Q: What is the target, and where does the binder sit?

A: It is a helix-hairpin-helix DNA-binding motif class 1 domain-containing protein from unclassified Candidatus Rokubacteria, or possibly one domain of it. A 94-residue minibinder sits against a glutamate-rich helix and the following loop. All structures and outcomes here are computed, with nothing measured in a lab.

Q: The target sequence is: MNGHARDGRHQEKAAVTDHPAININTADVKSLMTLDGVGRKVAEKIVEYREAHGPFKKPDDVRKVDGIGGGLWERNRERIVVK

The starting binder is: SRRQELARRAQRRISRARSLEEALRIFRELTERLIREFGLTPEEAARLRARAARVLEFAAERFGGKSLEEGQRFLREAVPGIVDLVEEFLRAQQ

In silico complex, binder last:
């Protein structure tokens, strides 16, 4: 229910869904857990990775995080952005 | 390379640290050593110190008073990150 579009303008752009884009350089664990297939453990690994290695430079660099493979990346690629 | 040798030495010292405070100090010392040995400009040094400060603040908040082992692991993993930034600076100088 909370994911349905309330504003038609968002539905018109690039097949935007009710799942907003996630900036992986700033998103907290709760926000990261909205990604498909990302639980608390993987979300925490994303945060630890960016804090240890610095900001992600490209969205697909998220695959360097332990627990994120190509399948999970492909499923979420339209939502993952870097600042 | 000399940078990698410094990194490995710091990682070994971090692994032997008896407290998180000691591990944090070793990480900071590596940062300052890299600035000195590789002649980073004041701007580059400021950027490296800011990066290191973020690492240190996160580690202290996340692991302070809790798991020494997890804090050591995190800091060892963060060492390559600051070495990579130094490598970027040196490439830009050439």
């Amino acid at each position: 229910m909370n994911g349905h579009a309330r504003d038609g303008r968002h539905q018109e752009k690039a097949a935007v869904t009710d799942h907003p884009a996630i900036n992986i350089n700033t998103a907290d664990v709760k926000s990261l857990m909205t990604l498909d297939g990302v639980g608390r453990k993987v979300a925490e690994k994303i945060v630890e990775y960016r804090e240890a290695h610095g900001p992600f430079k490209k969205p697909d660099d998220v695959r360097k995080v332990d627990g994120i493979g190509g399948g999970l990346w492909e499923r979420n690629r339209e939502r993952i952005v870097v600042k | 390379s000399r940078r990698q040798e410094l990194a490995r030495r710091a990682q070994r010292r971090i692994s032997r640290a008896r407290s998180l405070e000691e591990a944090l100090r070793i990480f900071r010392e590596l940062t300052e050593r890299l600035i000195r040995e590789f002649g980073l400009t004041p701007e580059e040094a400021a950027r490296l110190r800011a990066r290191a400060a973020r690492v240190l603040e996160f580690a202290a908040e996340r692991f302070g008073g809790k798991s020494l082992e997890e804090g050591q692991r995190f800091l060892r993993e963060a060492v390559p990150g600051i070495v990579d930034l130094v490598e970027e600076f040196l490439r830009a100088q050439q």

The first trial changes the binder's R to S at position 54 and V to I at position 55. What happens?

A: Both lie on helix 3. R54 forms a salt bridge with target E51, though near the like-charged target R50, and V55 grazes E51. The pair is predicted to destabilize the complex. No reliable pose emerges, so new contacts are unknown. Losing the bridge may be responsible, but neither substitution is isolated.

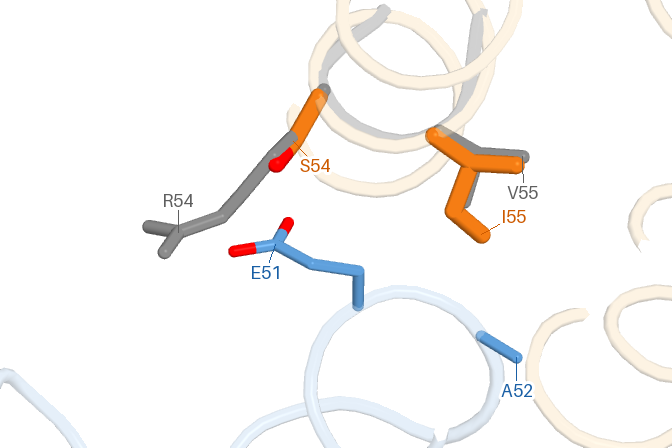
Binder R to S at position 54 and V to I at position 55, overlaid on the earlier pose, with old side chains gray, new ones orange, and target E51 and A52 blue. In every panel, a dashed line is a polar contact in that particular model; the discussion ignores those that don't recur across predictions.

Q: What about L to P at position 85 with Q to R at position 93?

A: Neither helix 4 residue holds a steady target contact. The modelled interface deteriorates, leaving the binder's placement uncertain. Proline lacks a backbone amide hydrogen and may disrupt this helix.

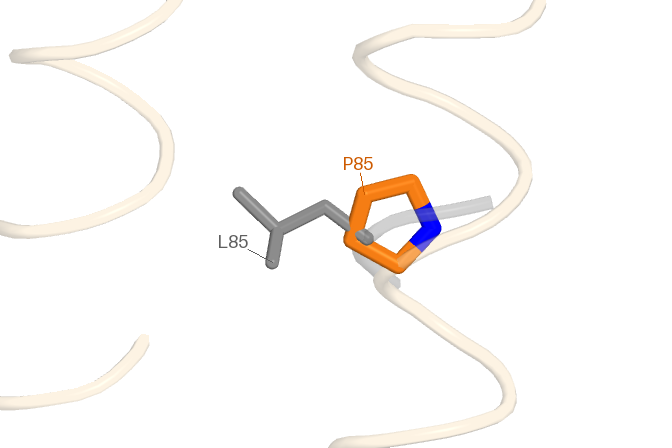
Binder L to P at position 85, with no target residue nearby.

Q: And A to L at position 78?

A: A78, on helix 4, rests against target A52. Leucine is inferior by the score and gives no dependable pose. The tight fit between two alanines probably leaves little room for a larger side chain.

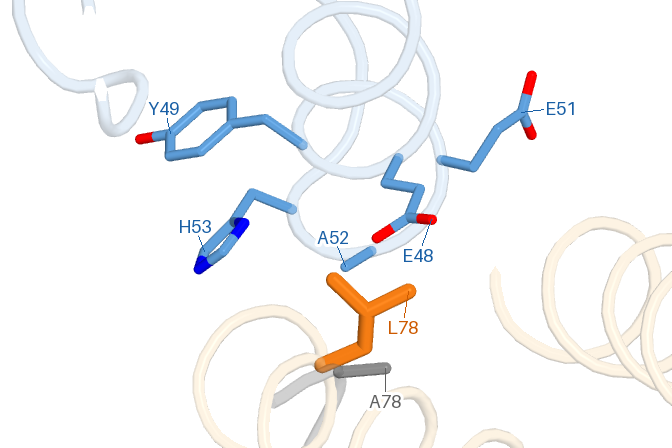
Binder A to L at position 78, beside target E48, E51, A52 and H53.

Q: How about R to N at position 54, V to M at position 55 and F to W at position 58?

A: Besides the contacts of R54 and V55 with target E51, this involves F58, on helix 3, which lies across target V47, E48 and E51. The modelled interface deteriorates, and the docking is unresolved. Asparagine cannot form the salt bridge, and the bulkier residues may crowd the site, but their effects cannot be separated.

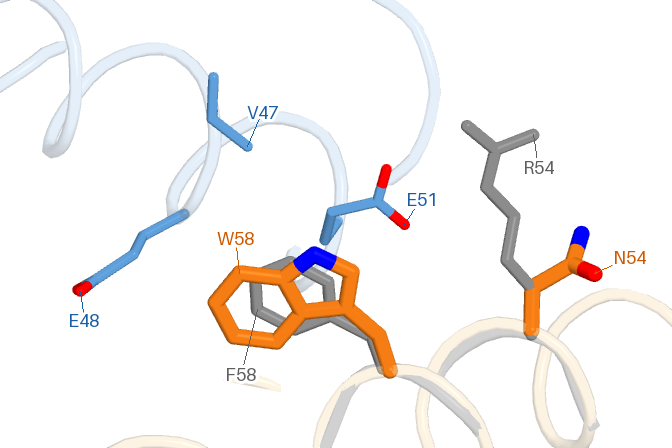
Binder F to W at position 58 and R to N at position 54, with target V47, E48 and E51.

Q: What does F to M at position 89 do?

A: F89, on helix 4, has no lasting contact with the target. The substitution is predicted to stabilize the complex, and this design becomes the current lead. Methionine makes no steady contact either, so contacts do not explain the gain.

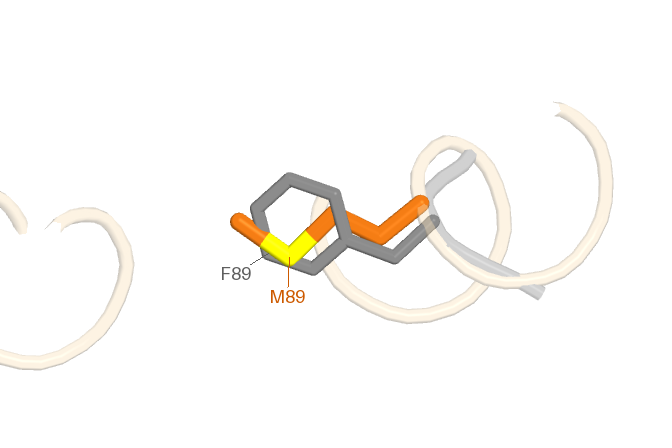
Binder F to M at position 89, with no target residue in range.

Q: From there, what of R to Q at position 51 with R to W at position 73?

A: R51, on helix 3, hydrogen bonds to the backbone of target E51, while R73, on helix 4, has no steady partner in the current lead. The variant is far inferior by the score and cannot be placed reliably. Glutamine may be too short to keep the bond, though tryptophan could also contribute.

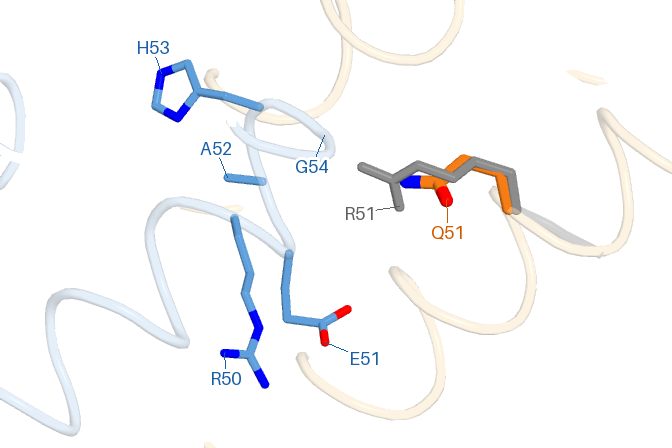
Binder R to Q at position 51, beside target R50 through G54.

Q: What follows from R to Y at position 62, F to L at position 63 and E to I at position 88?

A: On helix 3, R62 forms a salt bridge with target E48, which F63 brushes. On helix 4, E88 pairs with target K57. The modelled interface deteriorates sharply, with no trustworthy pose. Removing both charge pairs is a plausible cause.

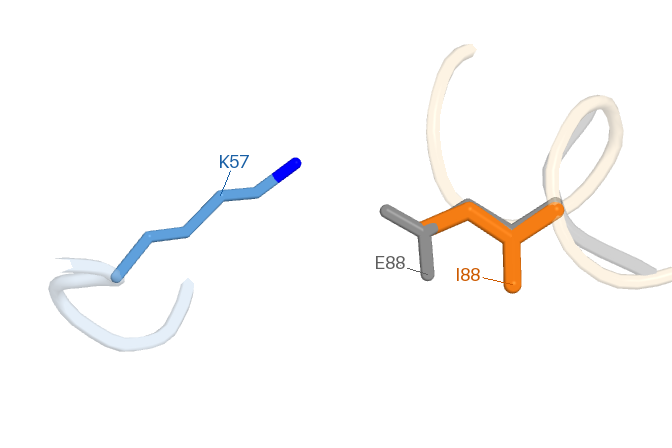
Binder E to I at position 88, with target K57.

Q: And F to E at position 63 alone?

A: F63 only skims target E48. This substitution is predicted to destabilize the complex greatly. The new contacts are uncertain, but a carboxylate would probably repel E48, and the ring may also support the binder's own packing.

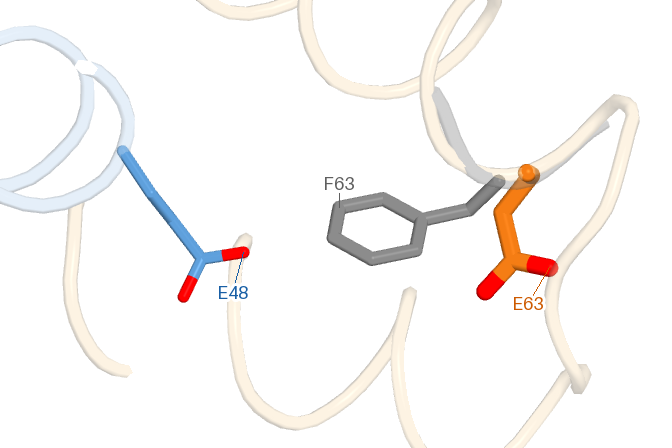
Binder F to E at position 63, with target E48.

Q: How does R to N at position 51 fare?

A: It replaces the arginine that reaches the backbone of target E51, and it is much inferior by the score. No clear pose results. This trial isolates the position, suggesting that arginine's length or charge matters.

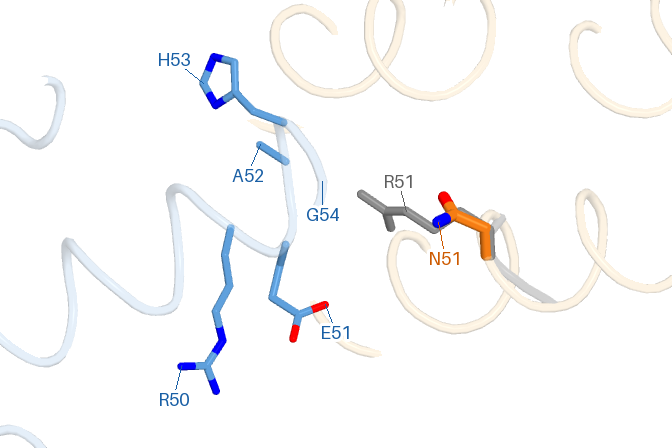
Binder R to N at position 51, beside target R50 through G54.

Q: What about R to W at position 54?

A: R54 bridges to target E51 in the current lead. With tryptophan, the modelled interface deteriorates severely and the arrangement is in doubt. Like serine and asparagine earlier, it is uncharged, which points to the lost salt bridge.

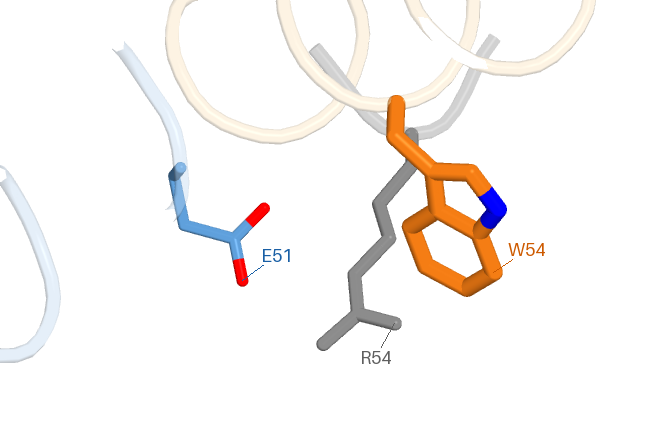
Binder R to W at position 54, with target E51.

Q: Suppose V to I at position 55, F to T at position 63 and R to L at position 73 come together?

A: V55 and F63 lightly touch target E51 and E48 respectively, and R73 has no regular partner. The combination is predicted to destabilize the complex strongly, and no settled pose appears. Every variant lacking F63 has fared poorly, so its ring may matter, although the other substitutions could share the blame.

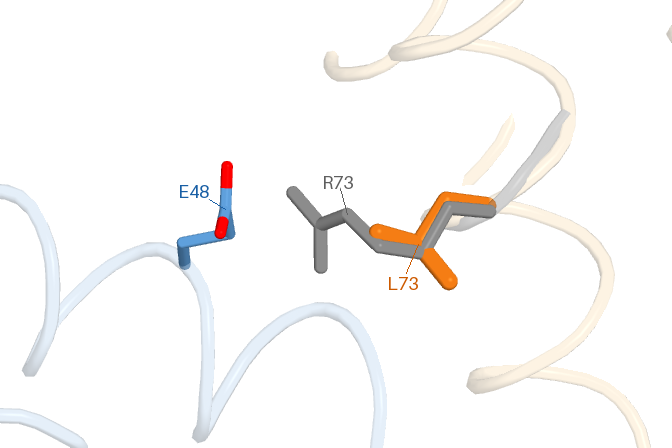
Binder R to L at position 73, with target E48.

Q: And V to L at position 83?

A: V83, on helix 4, makes no steady target contact. The modelled interface improves, and L83 joins M89 in the current lead. Leucine gains no lasting contact. It favors helices more than valine does, so it may help indirectly.

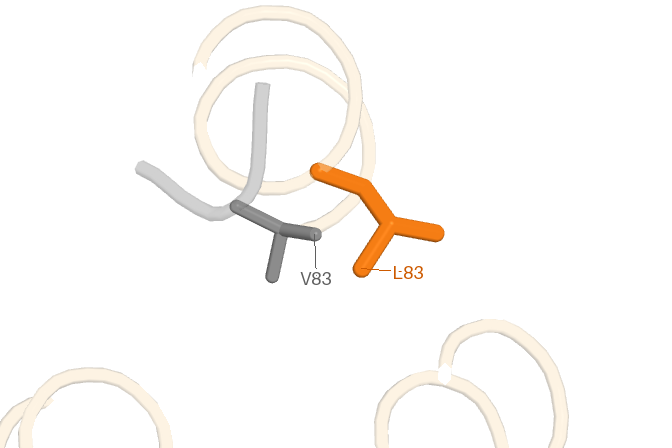
Binder V to L at position 83, with no target residue nearby.

Q: What comes of R to T at position 51, R to N at position 54 and G to I at position 81?

A: R51 now hydrogen bonds to the backbone of target H53. R54 lies against target E51 and pairs with its charge, near target R50. G81, on helix 4, grazes target A52 and H53. By the score the variant is far inferior, and its placement is unreliable. Losing both arginines probably suffices, given their single substitutions, and isoleucine may add crowding.

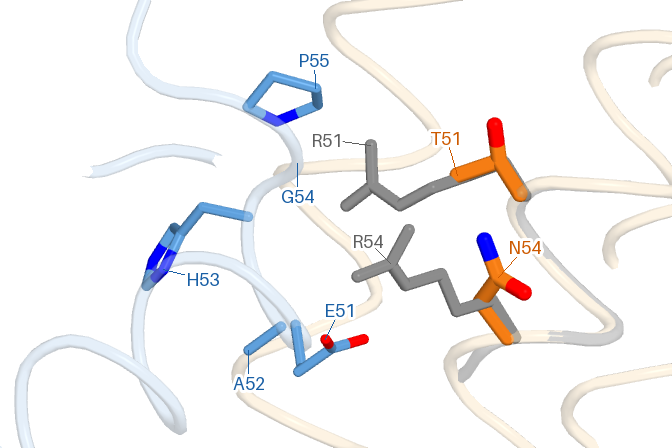
Binder R to N at position 54 and R to T at position 51, beside target E51 through P55.

Q: How about L to R at position 85?

A: L85 still has no consistent target contact. Arginine is predicted to destabilize the complex markedly, leaving no credible pose. Contacts do not explain this. Together with the earlier proline variant, it suggests that leucine supports the binder's fold.

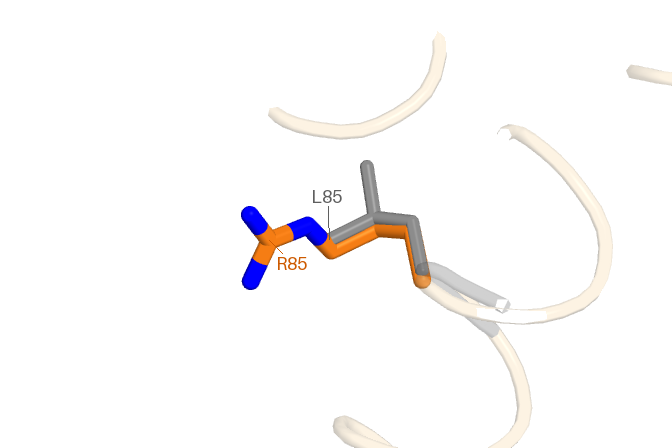
Binder L to R at position 85, with no target residue in range.

Q: What about E to A at position 61 with S to P at position 67?

A: Neither E61, on helix 3, nor S67, in a loop, steadily engages the target. The pair is superior by the score, and both enter the current lead. They add no steady contacts. Alanine removes a negative charge from the helix facing an acidic site, and proline may stiffen the loop, so either could contribute.

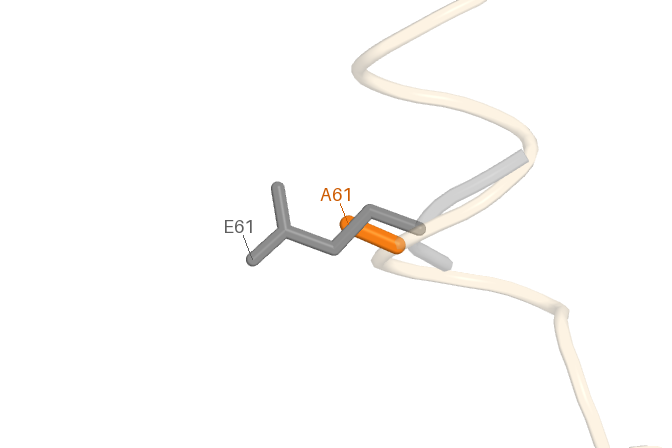
Binder E to A at position 61, with no target residue nearby.

Q: And Q to E at position 4, R to A at position 28 and P to D at position 80?

A: These sit on helices 1, 2 and 4 respectively, without regular target contacts. The modelled interface improves, and all three are kept. D80 lightly touches target H53, and binder R54 is no longer close to target R50. Removing proline may make helix 4 more regular, but no single substitution can take the credit.

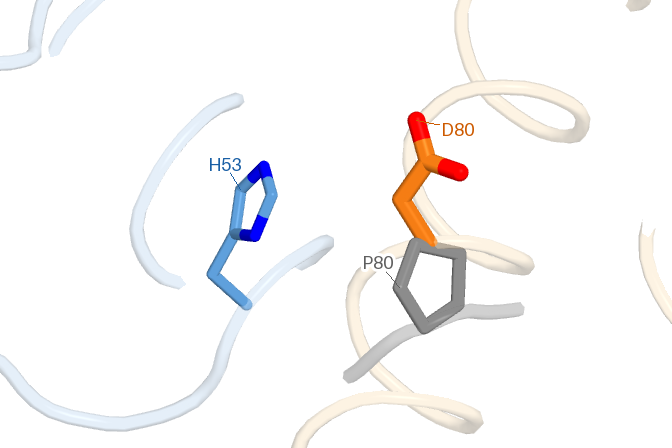
Binder P to D at position 80, with target H53.

Q: Which design is best overall?

A: This one, carrying E4, A28, A61, P67, D80, L83 and M89. It is far superior to the start by the score, and its interface is predicted with confidence. Its sequence is: SRREELARRAQRRISRARSLEEALRIFAELTERLIREFGLTPEEAARLRARAARVLEFAAARFGGKPLEEGQRFLREAVDGILDLVEEMLRAQQ

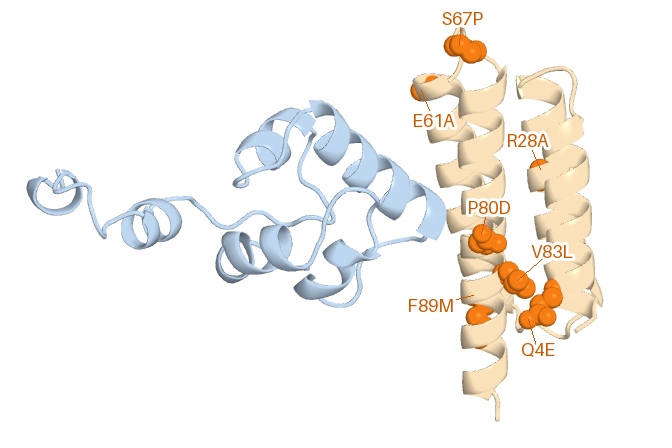
The whole final complex, with the target pale blue, the binder pale orange and side chains that differ from the start as orange spheres.

Q: What does this target want from a binder?

A: The predictions favor long, positive side chains on helix 3: R51 reaching the backbone of target H53, R54 pairing with target E51, and R62 with target E44 and E48. Binder F58, F63 and F74 lay aromatic rings over the patch formed by target V47, E48, E51 and A52. On helix 4, a small A78 fits against target A52, E77 hydrogen bonds to target H53, and E88 pairs with target K57.

They argue against replacing binder R51 or R54, adding bulk at position 78, or putting an acid at position 63 or arginine at position 85. The predicted gains all come from keeping the main contact residues and adjusting positions with no previous steady target contact.